Substitutions in a minibinder against a GIY-YIG nuclease family protein

The target was a GIY-YIG nuclease family protein from Neisseriales.

Target sequence: MAQPWFLYVLACQGGGLYTGVTPDVARRWAAHLAGKGARYTRSFPPQQLALVVEFASKGEALSAERAVKAMRAADKRAWLLSCGGQLPAPSMSAKTSVRPLAA

Starting binder, the first reference: MSEVERIVEEVMEANKPFLKRLGASPEAEDFVRRELAKEVREFERRGEIEQALARLAANPKLMVRLVREYKRRAQ

Predicted starting complex, target first:
């Protein structure tokens, strides 16, 4: 019997997105909020749990994670919104051009 | 004219960057289109075709499942 796994995306301070997978979203979210989740989210605290998608298996969730991490930032944001995800309102610095992290 | 086909193509377009990064070949995309058509016809059968686009476009679980299903069959 396969355990469900979840792809999740966090909207973080500074405008970046953090993507991960977990069998327990609530526990993982709490860890990120407490500064115990990841180096990235300690440096750029999460503002919102932007998207959660349940998969029937870890393998499916990992496939989705790899795909999302490989997307260009603009495509990732557009796709996330098309999936019903939520992003925080732009800050005053939203007019400043932000280079994608992997660029 | 096939409203089913139009909805399928809109779902494909909304998921285009995701499907690209999943490594969906043209053949895998054709498989996904055929399976999506079945889903849209089910919405139509229930009198819910107006909901099909929104419900299917916002379903990355289904996209991953279908691409992986095709790859298993092709191996």
């Amino acid at each position: 019997m396969a355990q469900p796994w979840f792809l999740y995306v966090l909207a973080c301070q500074g405008g970046g997105l953090y993507t991960g997978v977990t069998p327990d979203v609530a526990r993982r979210w709490a860890a990120h909020l407490a500064g115990k989740g990841a180096r990235y989210t300690r440096s750029f605290p999460p503002q919102q749990l932007a998207l959660v998608v349940e998969f029937a298996s870890k393998g499916e969730a990992l496939s989705a994670e790899r795909a999302v991490k490989a997307m260009r930032a603009a495509d990732k944001r557009a796709w996330l919104l098309s999936c019903g995800g939520q992003l925080p309102a732009p800050s005053m610095s939203a007019k400043t051009s932000v280079r994608p992290l992997a660029a | 004219m096939s409203e089913v086909e139009r909805i399928v193509e809109e779902v494909m377009e909304a998921n285009k960057p995701f499907l690209k990064r999943l490594g969906a070949s043209p053949e895998a995309e054709d498989f996904v289109r055929r399976e999506l058509a079945k889903e849209v016809r089910e919405f139509e059968r229930r009198g819910e075709i107006e909901q099909a686009l929104a419900r299917l476009a916002a379903n990355p679980k289904l996209m991953v499942r279908l691409v992986r299903e095709y790859k298993r069959r092709a191996q």

All structures and effects on binding were computed rather than measured, and may be mistaken.

1. Changing A to P at binder position 24 gave a poorer predicted binder. This loop alanine had no stable contact with the target, yet the mutant could not be placed with confidence. Contacts did not explain the result, though proline may have restricted the loop's backbone.

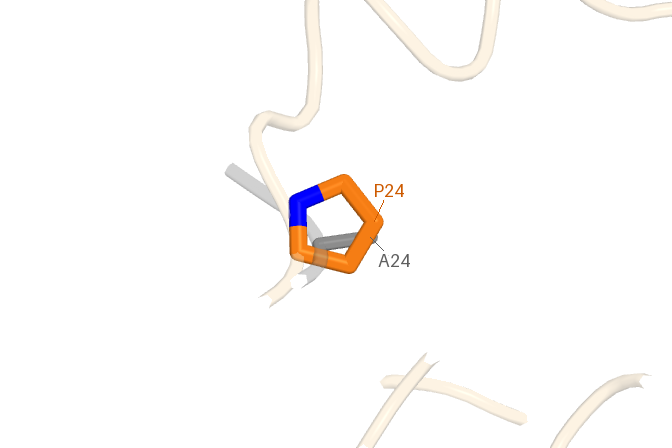
A to P at position 24, overlaid on the reference pose, with the old side chain gray, the new one orange and no target residue (otherwise blue) close enough to draw. Dashes in these pictures mark polar contacts in a single prediction; only those that persist from model to model count as bonds in the text.

2. With R to N at position 65, in helix 4, the design ranked far lower. The arginine had only brushed target A56 and E60, and the mutant's placement was uncertain. Its lost positive charge near the target's acidic E60 may have mattered more than those light contacts implied.

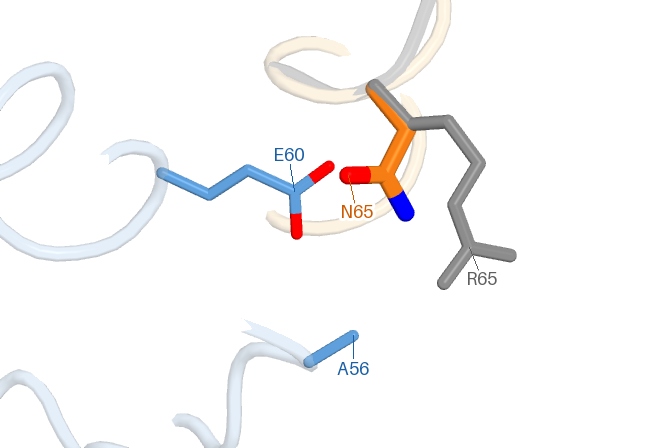
R to N at position 65, overlaid on the reference pose beside target A56 and E60.

3. The substitution F to A at position 18 brought a large predicted loss. From helix 1, the phenylalanine had rested against target A64, A67, V68 and W79. No reliable binding mode emerged with alanine, whose methyl group was probably too small to cover this hydrophobic patch.

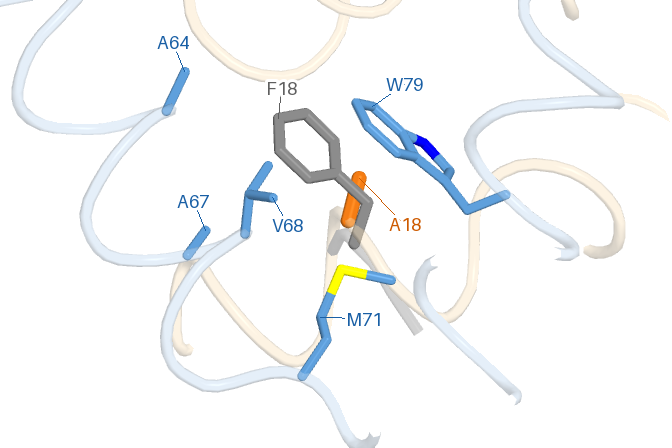
F to A at position 18, overlaid on the reference pose with target A64, A67, V68, M71 and W79.

4. Together, A to L at position 58 and P to L at position 60 were expected to hurt greatly. Binder A58, in helix 3, had met target C83, while P60, in helix 4, had nestled against target V53, W79 and C83. The mutant had no dependable pose. Crowding was plausible, but neither leucine could be singled out.

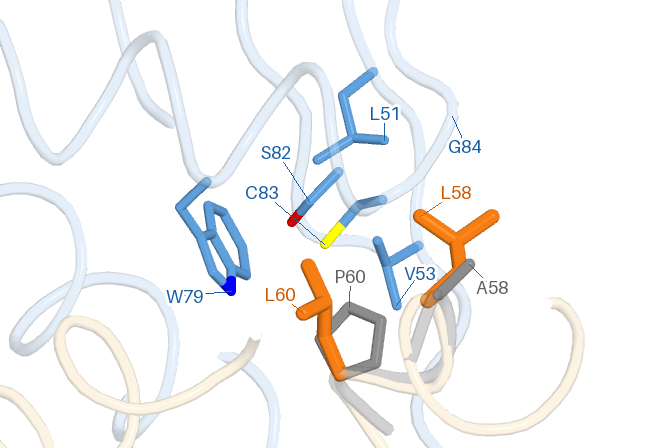
A to L at position 58 and P to L at position 60, overlaid on the reference pose near target V53, W79 and C83.

5. The modelled interface improved greatly with R to G at position 21, in helix 1. Arginine had lain against target A67, A70 and M71 and hydrogen-bonded to the backbone of A70. Glycine merely grazed target A67, but binder F18 now reached target M71. Removing the long side chain may have let the hydrophobic surfaces settle together. This mutant became the reference.

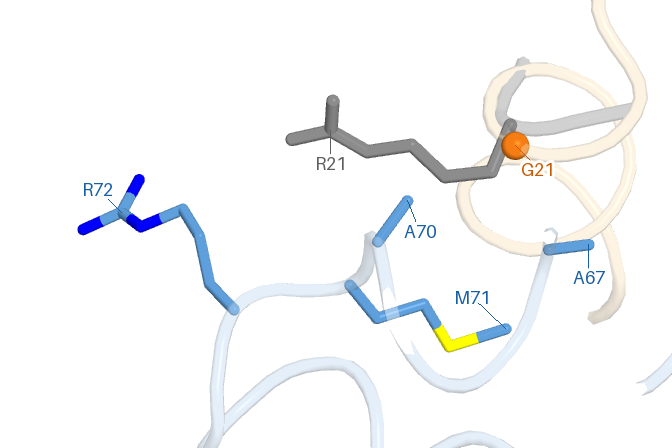
R to G at position 21, with target A67, A70, M71 and R72.

6. Changing P to F at position 17 left the ranking about the same. Both residues, in helix 1, contacted target M71 and D75, so the larger ring found no new partner. The reference kept its proline.

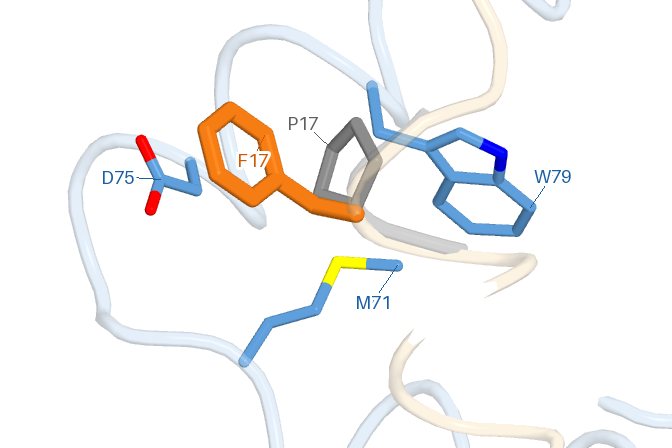
P to F at position 17, with target M71, D75 and W79.

7. Pairing L to Y at position 22 with K to I at position 61 made a far poorer predicted binder. L22, in helix 1, had sat against target S63 and A67, and K61, in helix 4, against target F55. The mutant's pose was unreliable. Tyrosine may have been too bulky, or branched isoleucine awkward in the helix, but their effects were not separated.

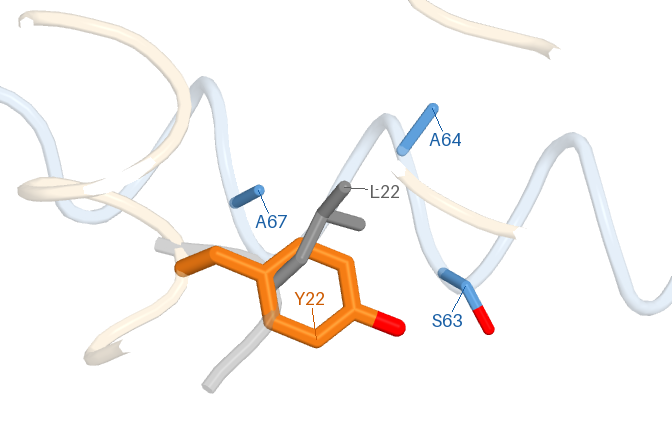
L to Y at position 22, with target S63, A64 and A67.

8. A large predicted loss followed N to H at position 15 combined with P to D at position 60. In the reference, N15 of helix 1 lightly touched target W79, and P60 lay against target V53, W79 and C83. No convincing complex was modelled. Burying aspartate's charge on that nonpolar surface was a likely cost, although histidine could have contributed.

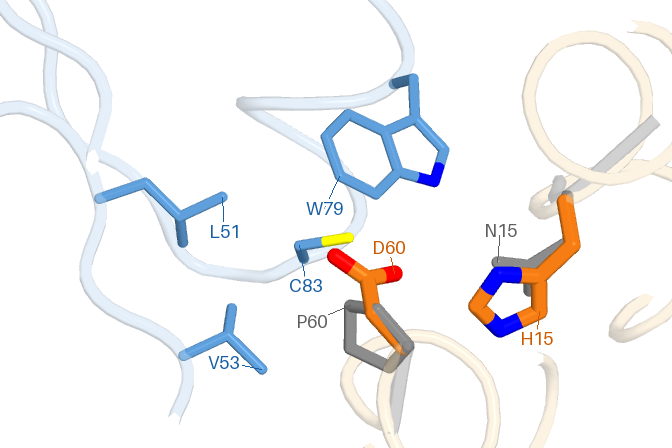
N to H at position 15 and P to D at position 60, overlaid on the reference pose near target V53, W79 and C83.

9. The mutant with F to I at position 18 ranked far lower. Phenylalanine had spanned target A64, A67, V68, M71 and W79, whereas isoleucine left the binding mode uncertain. Hydrophobicity alone was apparently insufficient, and the ring's reach and flat shape seemed to matter.

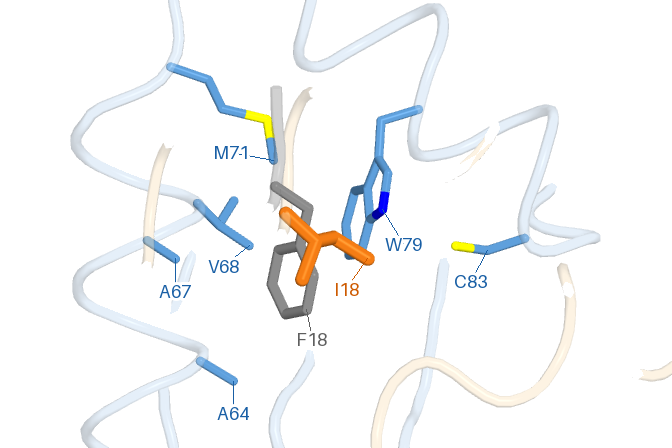
F to I at position 18, overlaid on the reference pose with target A64, A67, V68, M71 and W79.

10. The modelled interface deteriorated sharply with A to I at position 58 and P to T at position 60. The original pair had together covered target V53, W79 and C83, but the mutant could not be positioned reliably. Either branched side chain may have fitted poorly, or proline may have been needed to shape the backbone between helices 3 and 4.

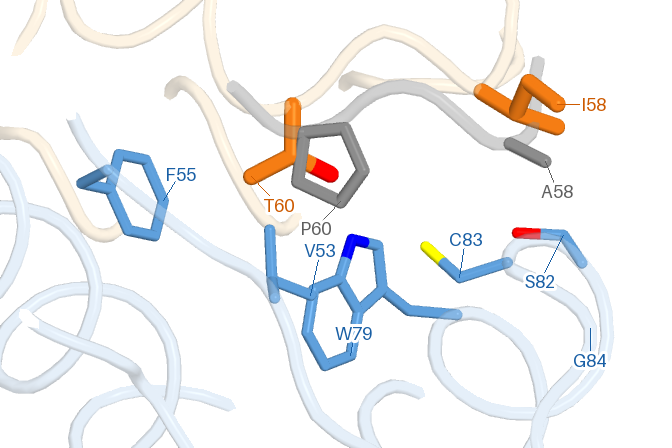
A to I at position 58 and P to T at position 60, near target V53, W79 and C83.

11. A predicted gain came from K to A at position 61. Alanine leaned on F55, in a target strand, as lysine had, so the contacts offered no clear explanation. A small, helix-favoring residue may have suited the aromatic neighbor better than a flexible, charged one. The substitution was carried forward.

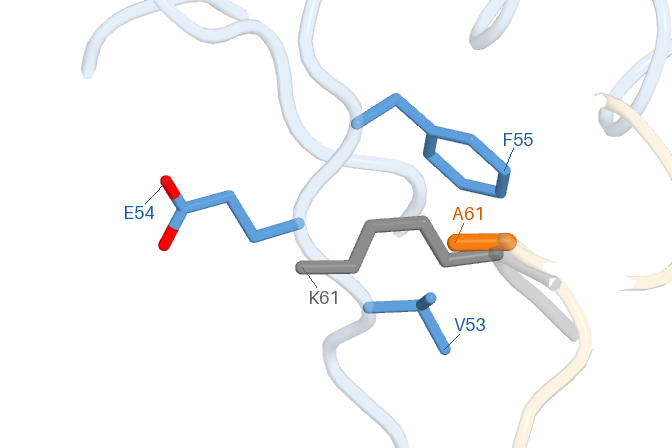
K to A at position 61, with target V53, E54 and F55.

12. Changing N to Q at position 15 was expected to help. Both amides formed a hydrogen bond to target W79. Glutamine's extra methylene perhaps allowed a more relaxed geometry for the same interaction, and Q15 joined the reference.

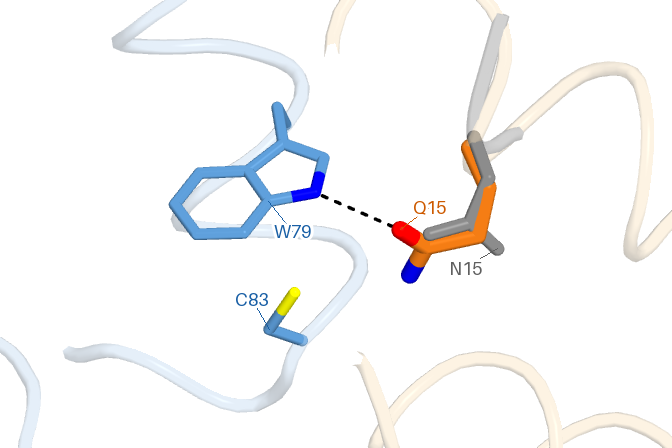
N to Q at position 15, with target W79 and C83.

13. With R to N at position 68, in helix 4, predicted binding was essentially unchanged. Arginine had contacted target E60 and hydrogen-bonded to target S63, while asparagine only skimmed E60. Those polar interactions apparently offered little net benefit. The reference stayed as it was.

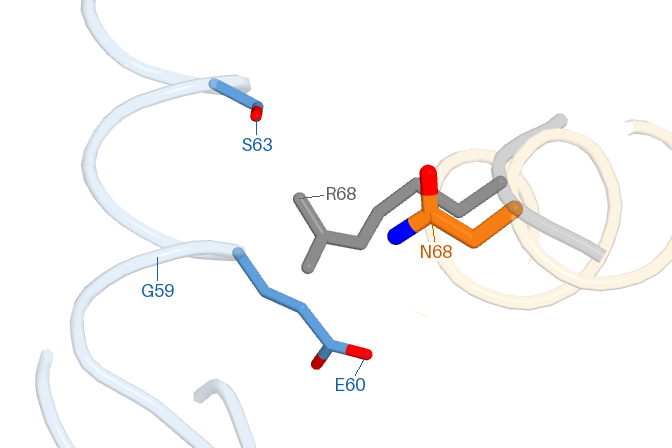
R to N at position 68, with target G59, E60 and S63.

14. Combining A to N at position 57 with R to N at position 68 produced a better predicted binder. Position 57, in helix 3, touched target S82 and C83 only lightly before and after. N68 again gave up the hydrogen bond to target S63, and binder A58 lost its packing against target C83. Since N68 alone had been neutral, N57 probably made the difference, by itself or in combination, though the contacts did not show how. Both substitutions were kept.

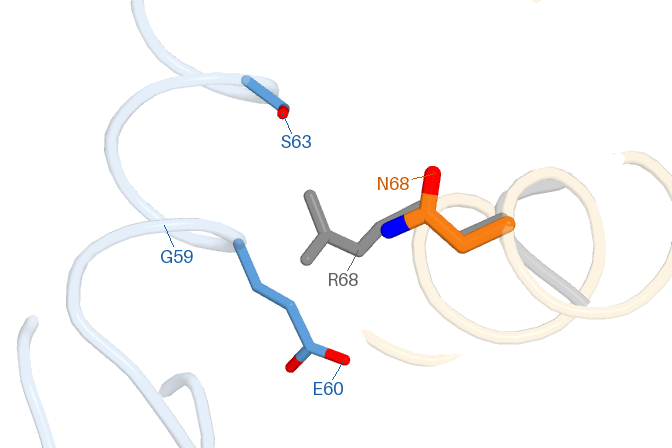
R to N at position 68 in the double mutant, with target G59, E60 and S63.

15. Introducing F to I at position 18 alongside G to I at position 21 caused a large predicted loss. F18 had covered the target's hydrophobic patch, with G21 just touching target A67, and the mutant lacked a trustworthy pose. I18 had already fared badly alone and could have explained the result, leaving the effect of I21 unknown.

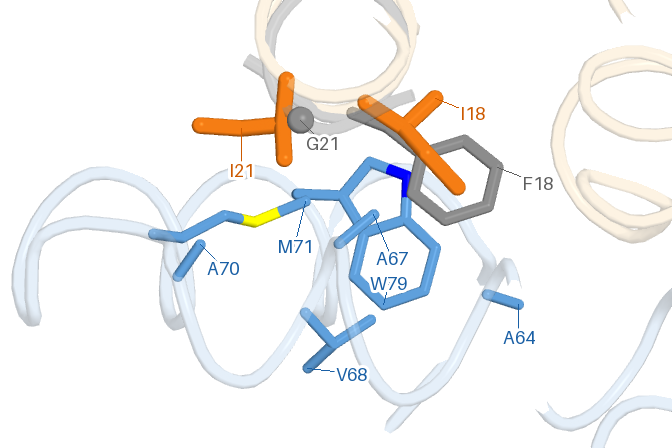
F to I at position 18 and G to I at position 21, overlaid on the reference pose near target A67, M71 and W79.

16. With F to Y at position 18 and N to E at position 57, the design ranked far lower. Tyrosine retained the contacts with target A64, A67, V68, M71 and W79, position 57 still brushed target S82 and C83, and binder V64 gained contact with target A64. These contacts did not explain the loss. A buried hydroxyl or the new negative charge could have been responsible.

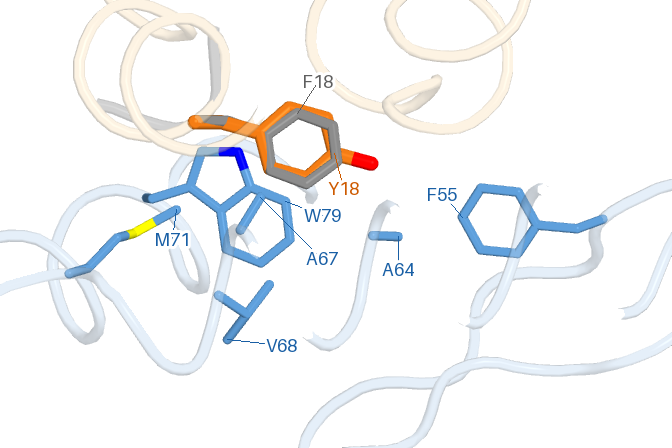
F to Y at position 18, with target F55, A64, A67, V68, M71 and W79.

Mutant 14 was the best design overall, ranking far above the start with a confidently predicted interface. It carried N to Q at position 15, R to G at position 21, A to N at position 57, K to A at position 61 and R to N at position 68.

Final binder: MSEVERIVEEVMEAQKPFLKGLGASPEAEDFVRRELAKEVREFERRGEIEQALARLNANPALMVRLVNEYKRRAQ

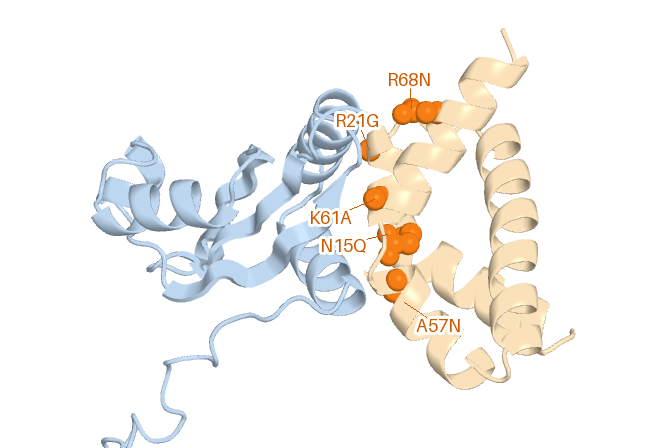
The final complex, with the target pale blue, the binder pale orange and side chains that differ from the start as orange spheres.

Against this target, the predictions favored a mostly nonpolar face built from binder helices 1 and 4. In helix 1, that meant phenylalanine at position 18 over target A64, A67, V68, M71 and W79, flanked by binder P17 and L22. Glutamine at position 15 supplied a hydrogen bond to target W79, and glycine was much preferred to arginine at position 21. In helix 4, compact side chains carried the interface: P60 against target V53, W79 and C83, A61 against target F55, and V64 against target F55 and E60. At the edges, the predictions favored keeping binder R65 and pairing N57 with N68. They argued against alanine or isoleucine at position 18 and proline at position 24. Tyrosine at position 18 or 22 and replacements for binder A58 or P60 also looked risky, although these were tested only in double mutants.